Designing a minibinder against a flavodoxin-like domain-containing protein

The target, from a Deltaproteobacteria bacterium, has this sequence: MALYKKRILILQHSSTGVSAKLGRMARGHLEAAGHKVRVEAIRPRRPLPYLLNLIISFIPGVSLPTLELAAKLEDFDALLLIFPKWTFAHPLINDFIKNQSRRLPPTALIVTCGGWDEDRYLEGYLRKLREARVPLLGGETFRRKSVDRGLATMILRLKLRRWFS

The starting binder, 84 residues long, is: MIDILKEVLKVVAKNREYAEYFFYLILFLIYLLKKKKNGSVSDDEIFYNIDGNPVTAKELQEKFKQLFGEDHPENLQKEVEENF

Computed backbone of the complex, before any changes:
């Protein structure tokens, strides 16, 4: 009898491909550890110019509508959210959390960044999930250069093993 | 649109750090527009920061990367070149 450890959904949003690359790496690590994994992107209902998204991201708590997921959250034992740091908020992630928090399984976060104040940003999103009563597995930040140069691989593998054991 | 801008202005008015971010975003956009119009901008060209102090185009690019990370300059440059 084949026994999967867990059914894991990876949801990612990526504007430059870094979060998408981490999603692919995380899938590989989790599948090698015996999990069943699905990857899906969070997508805006109405895409906006990049500059407008960046300006809007100055507003804490700002939310912009997202498309419905093809995946059903109830089909999964755990969730990995991967998204880039924008200025002070991520409007699509805020919308997703607002609309789906009651259905979220135990959740881990990865925030990708160019390299400033990422810990405060991550802690803000961990707090947001905690206030929504989502069971938290943990969170981590990865800088773009670390991902591009392959330096993130060991840290990622160790964190995933801990979060999804 | 106007309501969003008012809300952004309220945020930046309350916090010097946020105002600095916003001002450097505006300066970087001005730099990119000038670069598109003229084909290039000298590294030594002078812009003025929120305090009125001079910054060169080279310093502006470096400061923007420090504040927003390396991904946003490339995406903004592409958008300006394609849409403006």
């Amino acid at each position: 009898m084949a026994l999967y450890k867990k059914r894991i959904l990876i949801l990612q949003h990526s504007s430059t491909g870094v979060s998408a690359k981490l999603g692919r790496m995380a899938r590989g690590h989790l599948e090698a550890a015996g999990h069943k994994v699905r990857v899906e992107a969070i997508r805006p209902r109405r895409p906006l110019p990049y500059l407008l998204n960046l300006i809007i991201s100055f507003i804490p708590g700002v939310s912009l509508p997202t498309l419905e997921l093809a995946a059903k959250l109830e089909d999964f034992d755990a969730l990995l959210l991967i998204f880039p740091k924008w200025t002070f908020a991520h409007p699509l992630i805020n919308d997703f959390i607002k609309n789906q928090s009651r259905r979220l399984p135990p959740t881990a976060l990865i925030v990708t960044c160019g390299g400033w104040d990422e810990d405060r940003y991550l802690e803000g999103y961990l707090r947001k999930l905690r206030e929504a009563r989502v069971p938290l597995l943990g969170g981590e930040t990865f800088r773009r250069k670390s991902v591009d140069r392959g330096l993130a691989t060991m840290i990622l593998r160790l964190k995933l093993r801990r979060w999804f054991s | 649109m106007i309501d969003i801008l008012k809300e952004v202005l309220k945020v930046v008015a309350k916090n010097r750090e946020y105002a600095e971010y916003f001002f450097y975003l505006i300066l970087f956009l001005i730099y990119l527009l000038k670069k598109k119009k003229n084909g290039s901008v000298s590294d030594d060209e002078i812009f003025y920061n929120i305090d009125g102090n001079p910054v060169t185009a080279k310093e502006l690019q470096e400061k923007f990367k420090q504040l927003f990370g390396e991904d946003h300059p490339e995406n903004l440059q592409k958008e300006v070149e394609e849409n403006f």

The site on the target includes a largely hydrophobic helix carrying Y50, L51, L54, I55 and F58, followed by I59 and P60. Nearby lie loops bearing K85 to F88 and G114 to W116, and the basic pair R144 and K145. All structures and shifts in binding described here come from computation, with no measurement behind them. Each round mutates the reference, the best binder up to that point.

Round 1 changes I to V at position 4, Y to I at position 18 and I to V at position 26. The old I4 touches target I56, Y18 touches target F88, and I26 has no steady contact. The variant comes out ahead in the prediction and becomes the reference. Both contacts survive, and I18 also reaches target F58. An aliphatic side chain may fit well between these rings, though the mutations cannot be credited separately.

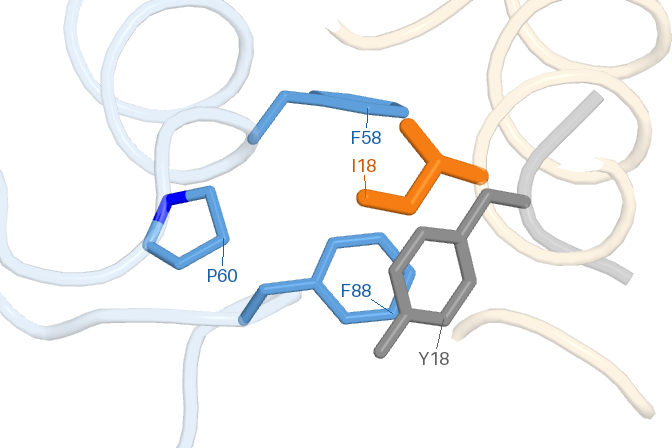
Y to I at position 18 near target F58, P60 and F88, with the old side chain gray, the new one orange and target residues blue. Each close-up shows one of several predicted models, with close polar atoms joined by dashes; the discussion ignores those that don't recur across predictions.

Round 2 tries E to Q at position 70 and E to L at position 79. E70 forms a salt bridge with target K145, while E79 rests on target P49, Y50 and L51 and hydrogen bonds to the backbone of the latter two. Predicted binding is weaker, so the reference stands. Both replacements merely graze the target. Leucine's side chain cannot accept hydrogen bonds, a likely cost alongside the lost salt bridge.

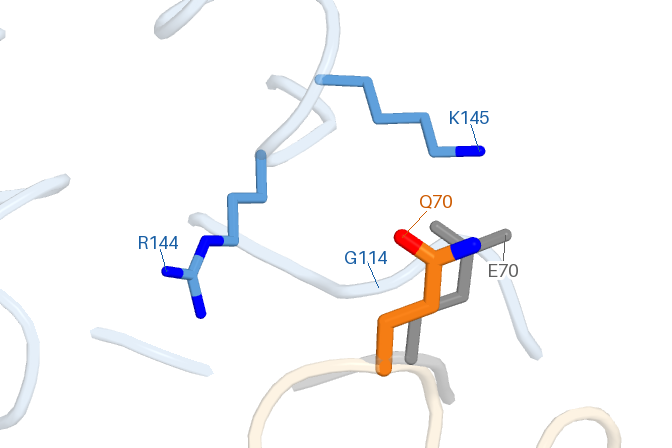
E to Q at position 70, with target G114, R144 and K145.

Round 3 brings V to L at position 11, Y to H at position 21 and Q to E at position 66. The outgoing residues touch target P60, the F58 and F88 pair, and W116, respectively. Predicted binding is much stronger, and all three mutations are kept. L11 moves to target I59, H21 adds W116, and E66 makes a backbone-to-backbone hydrogen bond with W116. Binder E17 and L67 also meet that tryptophan, whose fuller enclosure plausibly explains the gain despite the loss of the K145 salt bridge.

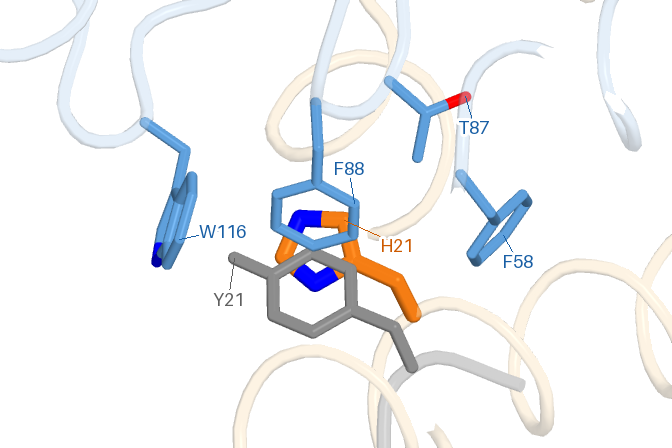
Y to H at position 21, with target F58, T87, F88 and W116.

Round 4 makes H to M at position 72 and L to F at position 76. H72 lies against target Y50, L54 and W86, hydrogen bonding to Y50 and the K85 backbone. L76 touches target Y50 and L51. This pair falls far behind in the prediction and is dropped. F76 keeps leucine's partners, but M72 retains only packing on Y50, suggesting that histidine's polar ring is the greater loss.

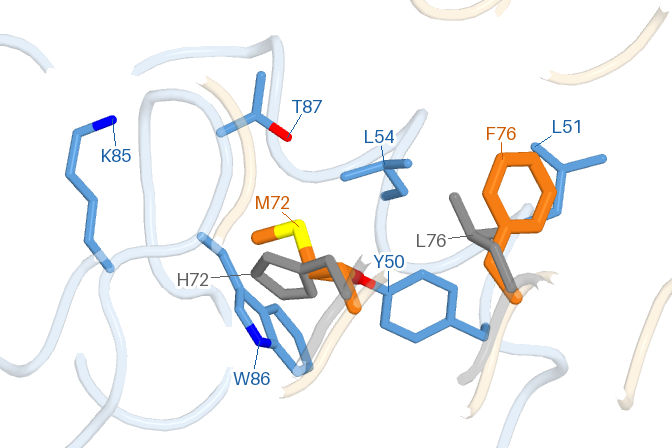
H to M at position 72 and L to F at position 76, with target Y50, L51, L54, K85 and W86.

Round 5 combines D to S at position 3, E to I at position 7 and P to A at position 54. Of these binder residues, only E7 steadily touches the target, at I59. Predicted binding is essentially unchanged, and the reference stays. I7 meets the same isoleucine, so glutamate's carbon stem may already supply enough packing.

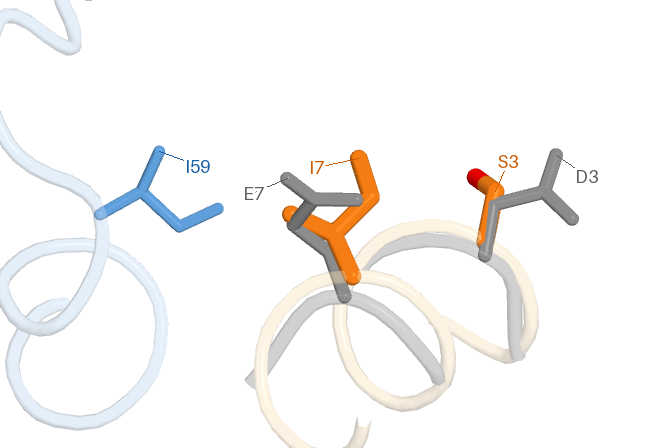
E to I at position 7 and D to S at position 3, with target I59.

Round 6 tests F to I at position 68, E to R at position 70 and P to M at position 73. F68 spans target L54, F58 and T87, E70 brushes target G114 and R144, and P73 has no stable partner. The variant comes out behind in the prediction and is set aside. I68 reaches only T87. R70 gains a backbone hydrogen bond with G114 but sits near the likewise positive K145. Lost packing and repulsion could both contribute.

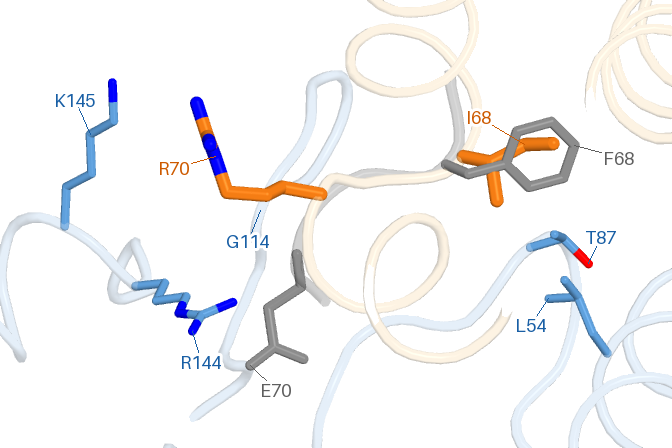
E to R at position 70 and F to I at position 68, the old binder overlaid on the new pose, with target L54, T87, G114 and K145.

Round 7 changes L to A at position 11, E to Q at position 70 and L to R at position 76. L11 contacts target I59, E70 skims target G114 and R144, and L76 covers target Y50 and L51. Weaker predicted binding leaves the reference in place. The pose shifts, with Q70 meeting target Y50, P84 and W86, while binder H72 loses Y50. A11 and R76 give up I59 and L51, so poorer hydrophobic cover is a possible cause.

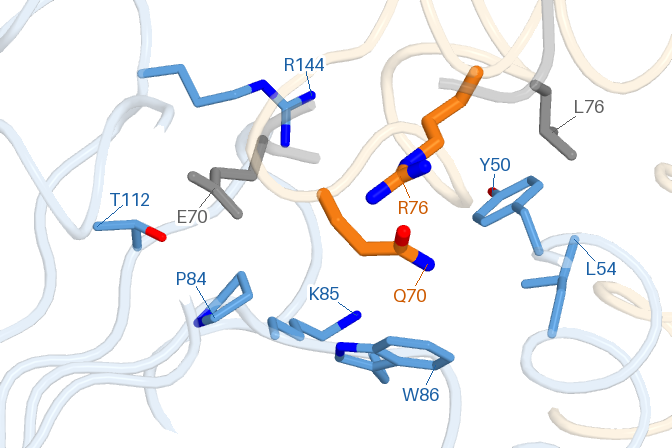
E to Q at position 70 and L to R at position 76, with target Y50, P84, W86 and R144.

Round 8 introduces E to Y at position 17, H to M at position 21 and D to H at position 71. E17 touches target W116 and pairs with R120, H21 meets target F58, F88 and W116, and D71 lightly contacts target T16, R144 and others. Predicted binding is much weaker, and nothing is kept. M21 holds its partners, but Y17 has none. H71 settles on target L54 and W86, perhaps competing with binder H72, which loses Y50. Binder E66 also loses its bond to W116.

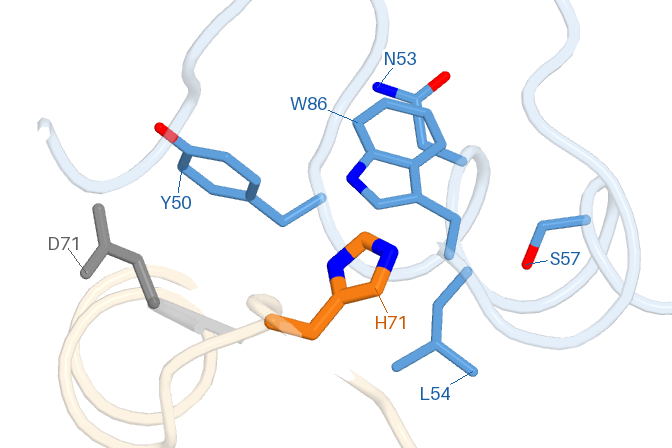
D to H at position 71, the old binder overlaid on the new pose, with target Y50, L54 and W86.

Round 9 applies H to Y at position 21, K to Q at position 65 and F to I at position 68. H21 touches target F58, F88 and W116, K65 grazes target G114, and F68 lies on target L54, F58 and T87. The prediction puts this variant behind, so it is discarded. Q65 stays peripheral, Y21 misses W116, and I68 again keeps only T87, apparently too short to replace the ring.

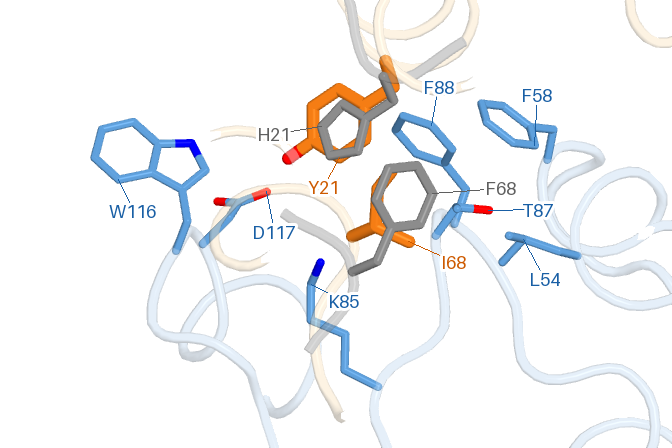
H to Y at position 21 and F to I at position 68, with target L54, F58, T87, F88 and W116.

Round 10 joins H to Y at position 21 with D to K at position 71 and H to E at position 72. H21 sits by target F58, F88 and W116, D71 makes only light contacts, and H72 bonds to target Y50 and the K85 backbone. The result is far behind in the prediction, and the reference holds. Here Y21 hydrogen bonds to W116, K71 touches Y50, and E72 pairs with target R144. These gains seemingly cannot offset losing the contacts of H72 and the backbone bond from binder E66 to W116.

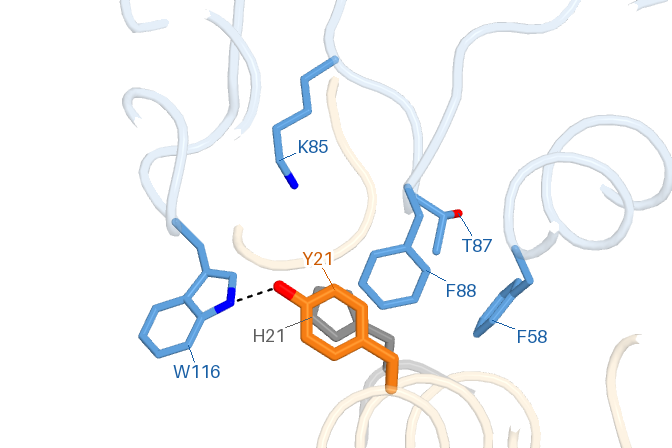
H to Y at position 21, with target F58, F88 and W116.

Round 11 makes V to A at position 12 and A to S at position 57, where neither residue has a steady target contact. Predicted binding is stronger, making this the reference. The new residues also stay clear of the target, although binder V4 picks up target I55. The contacts do not clearly explain the gain.

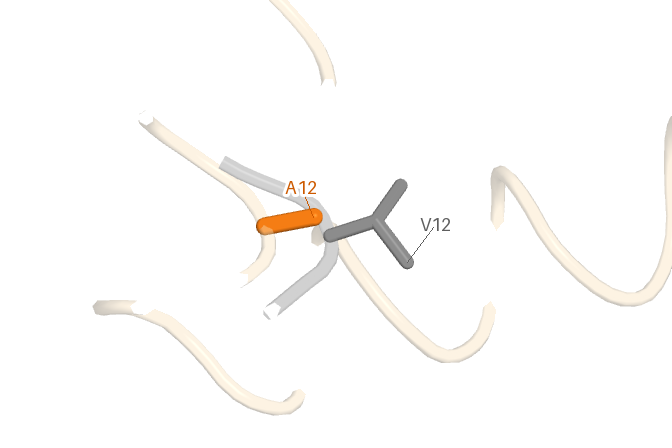
V to A at position 12, with no target residue near enough to draw.

Round 12 tries I to M at position 18, E to Y at position 66 and G to N at position 69. I18 rests on target F88, E66 bonds to the target's W116 backbone, and G69 brushes target G114 and G115. The variant lands far behind in the prediction and is dropped. Its placement is too uncertain to read contacts from. The loop may need glycine's flexibility, but that is conjecture.

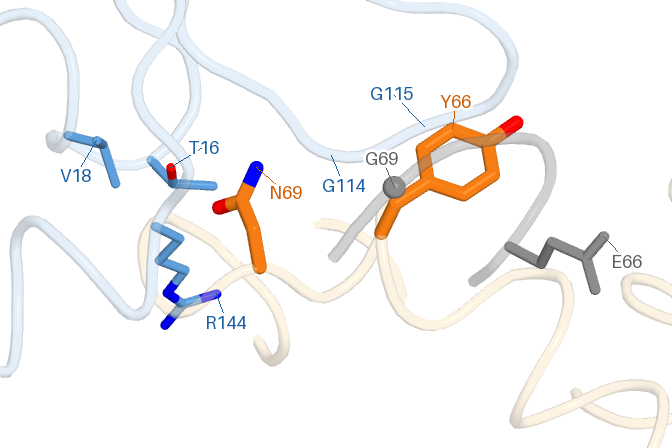
E to Y at position 66 and G to N at position 69, laid onto the earlier pose, with target T16, G114, G115 and R144.

Round 13 changes I to L at position 18, N to E at position 75 and E to D at position 79. I18 touches target F88, N75 hydrogen bonds to target Y50, and E79 bonds to the target's Y50 and L51 backbone. Predicted binding is far weaker, so the reference remains. L18 adds target F58, and D79 keeps the backbone bonds with less packing. E75 loses its hydrogen bond, and binder L67 loses one to the target's W116 backbone, both plausible costs.

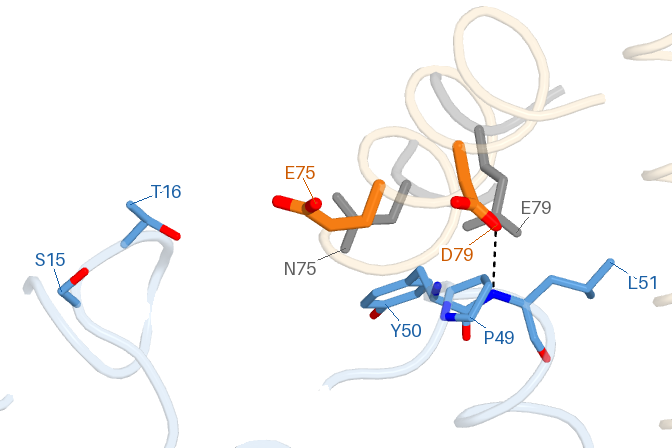
E to D at position 79 and N to E at position 75, with target P49, Y50 and L51.

Round 14 pairs F to G at position 23 with E to K at position 45, neither in steady contact with the target. It comes out behind in the prediction and is not kept. The replacements make no lasting contact either, but binder L67 loses its bond to target W116. Glycine may loosen the binder's second helix.

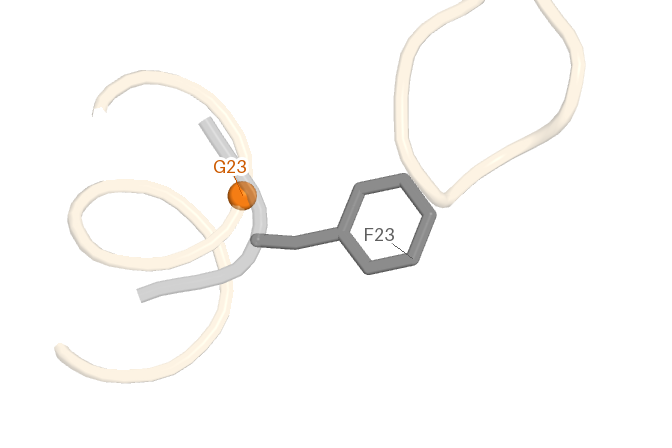
F to G at position 23, with no target residue within drawing range.

Round 15 makes F to L at position 68 and E to T at position 79. F68 covers target L54, F58 and T87, and E79 bonds to the target's Y50 and L51 backbone. Predicted binding is weaker, leaving the reference unchanged. L68 misses L54, T79 hardly reaches the target, and the binder's backbone bonds to target W116 disappear. Both replacements seem too short.

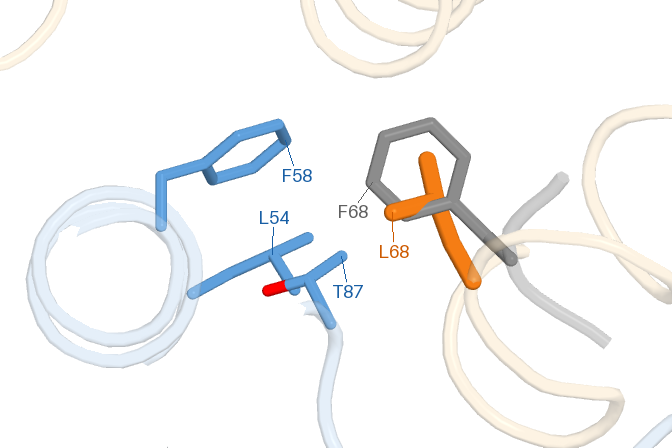
F to L at position 68, with target L54, F58 and T87.

The best design is the round 11 variant, carrying the mutations from rounds 1, 3 and 11. Its predicted binding is much stronger than at the start, and its interface is modelled with confidence. Its sequence is: MIDVLKEVLKLAAKNREIAEHFFYLVLFLIYLLKKKKNGSVSDDEIFYNIDGNPVTSKELQEKFKELFGEDHPENLQKEVEENF

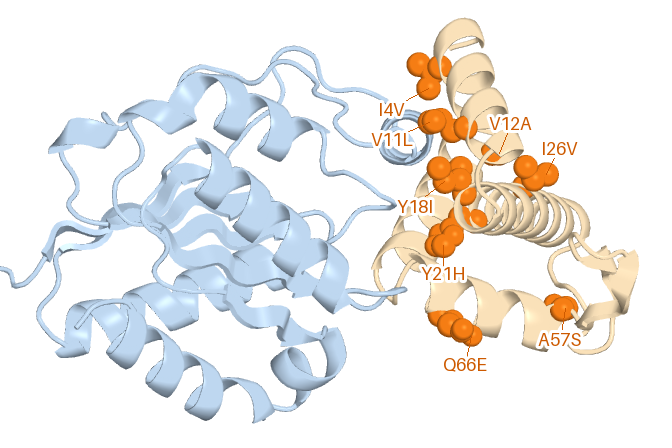
The final complex, target pale blue and binder pale orange, with side chains that differ from the start as orange spheres.

Since mutations came in groups, preferences at single positions are inferences. The predictions favor aliphatic side chains at binder positions 4, 8, 11, 18 and 76 against the target's hydrophobic surface, and phenylalanine at 68 across target L54, F58 and T87. Around target W116, they favor packing from binder E17 and H21 and backbone hydrogen bonds from positions 66 and 67. Around target Y50, they favor polar side chains of the right reach: histidine at 72, asparagine at 75 and glutamate at 79. Binder D71 and E74 supply acids for target R144. The predictions argue against replacing H72, shrinking F68 or E79, putting positive charge near target R144 and K145, and placing glycine within the binder's second helix.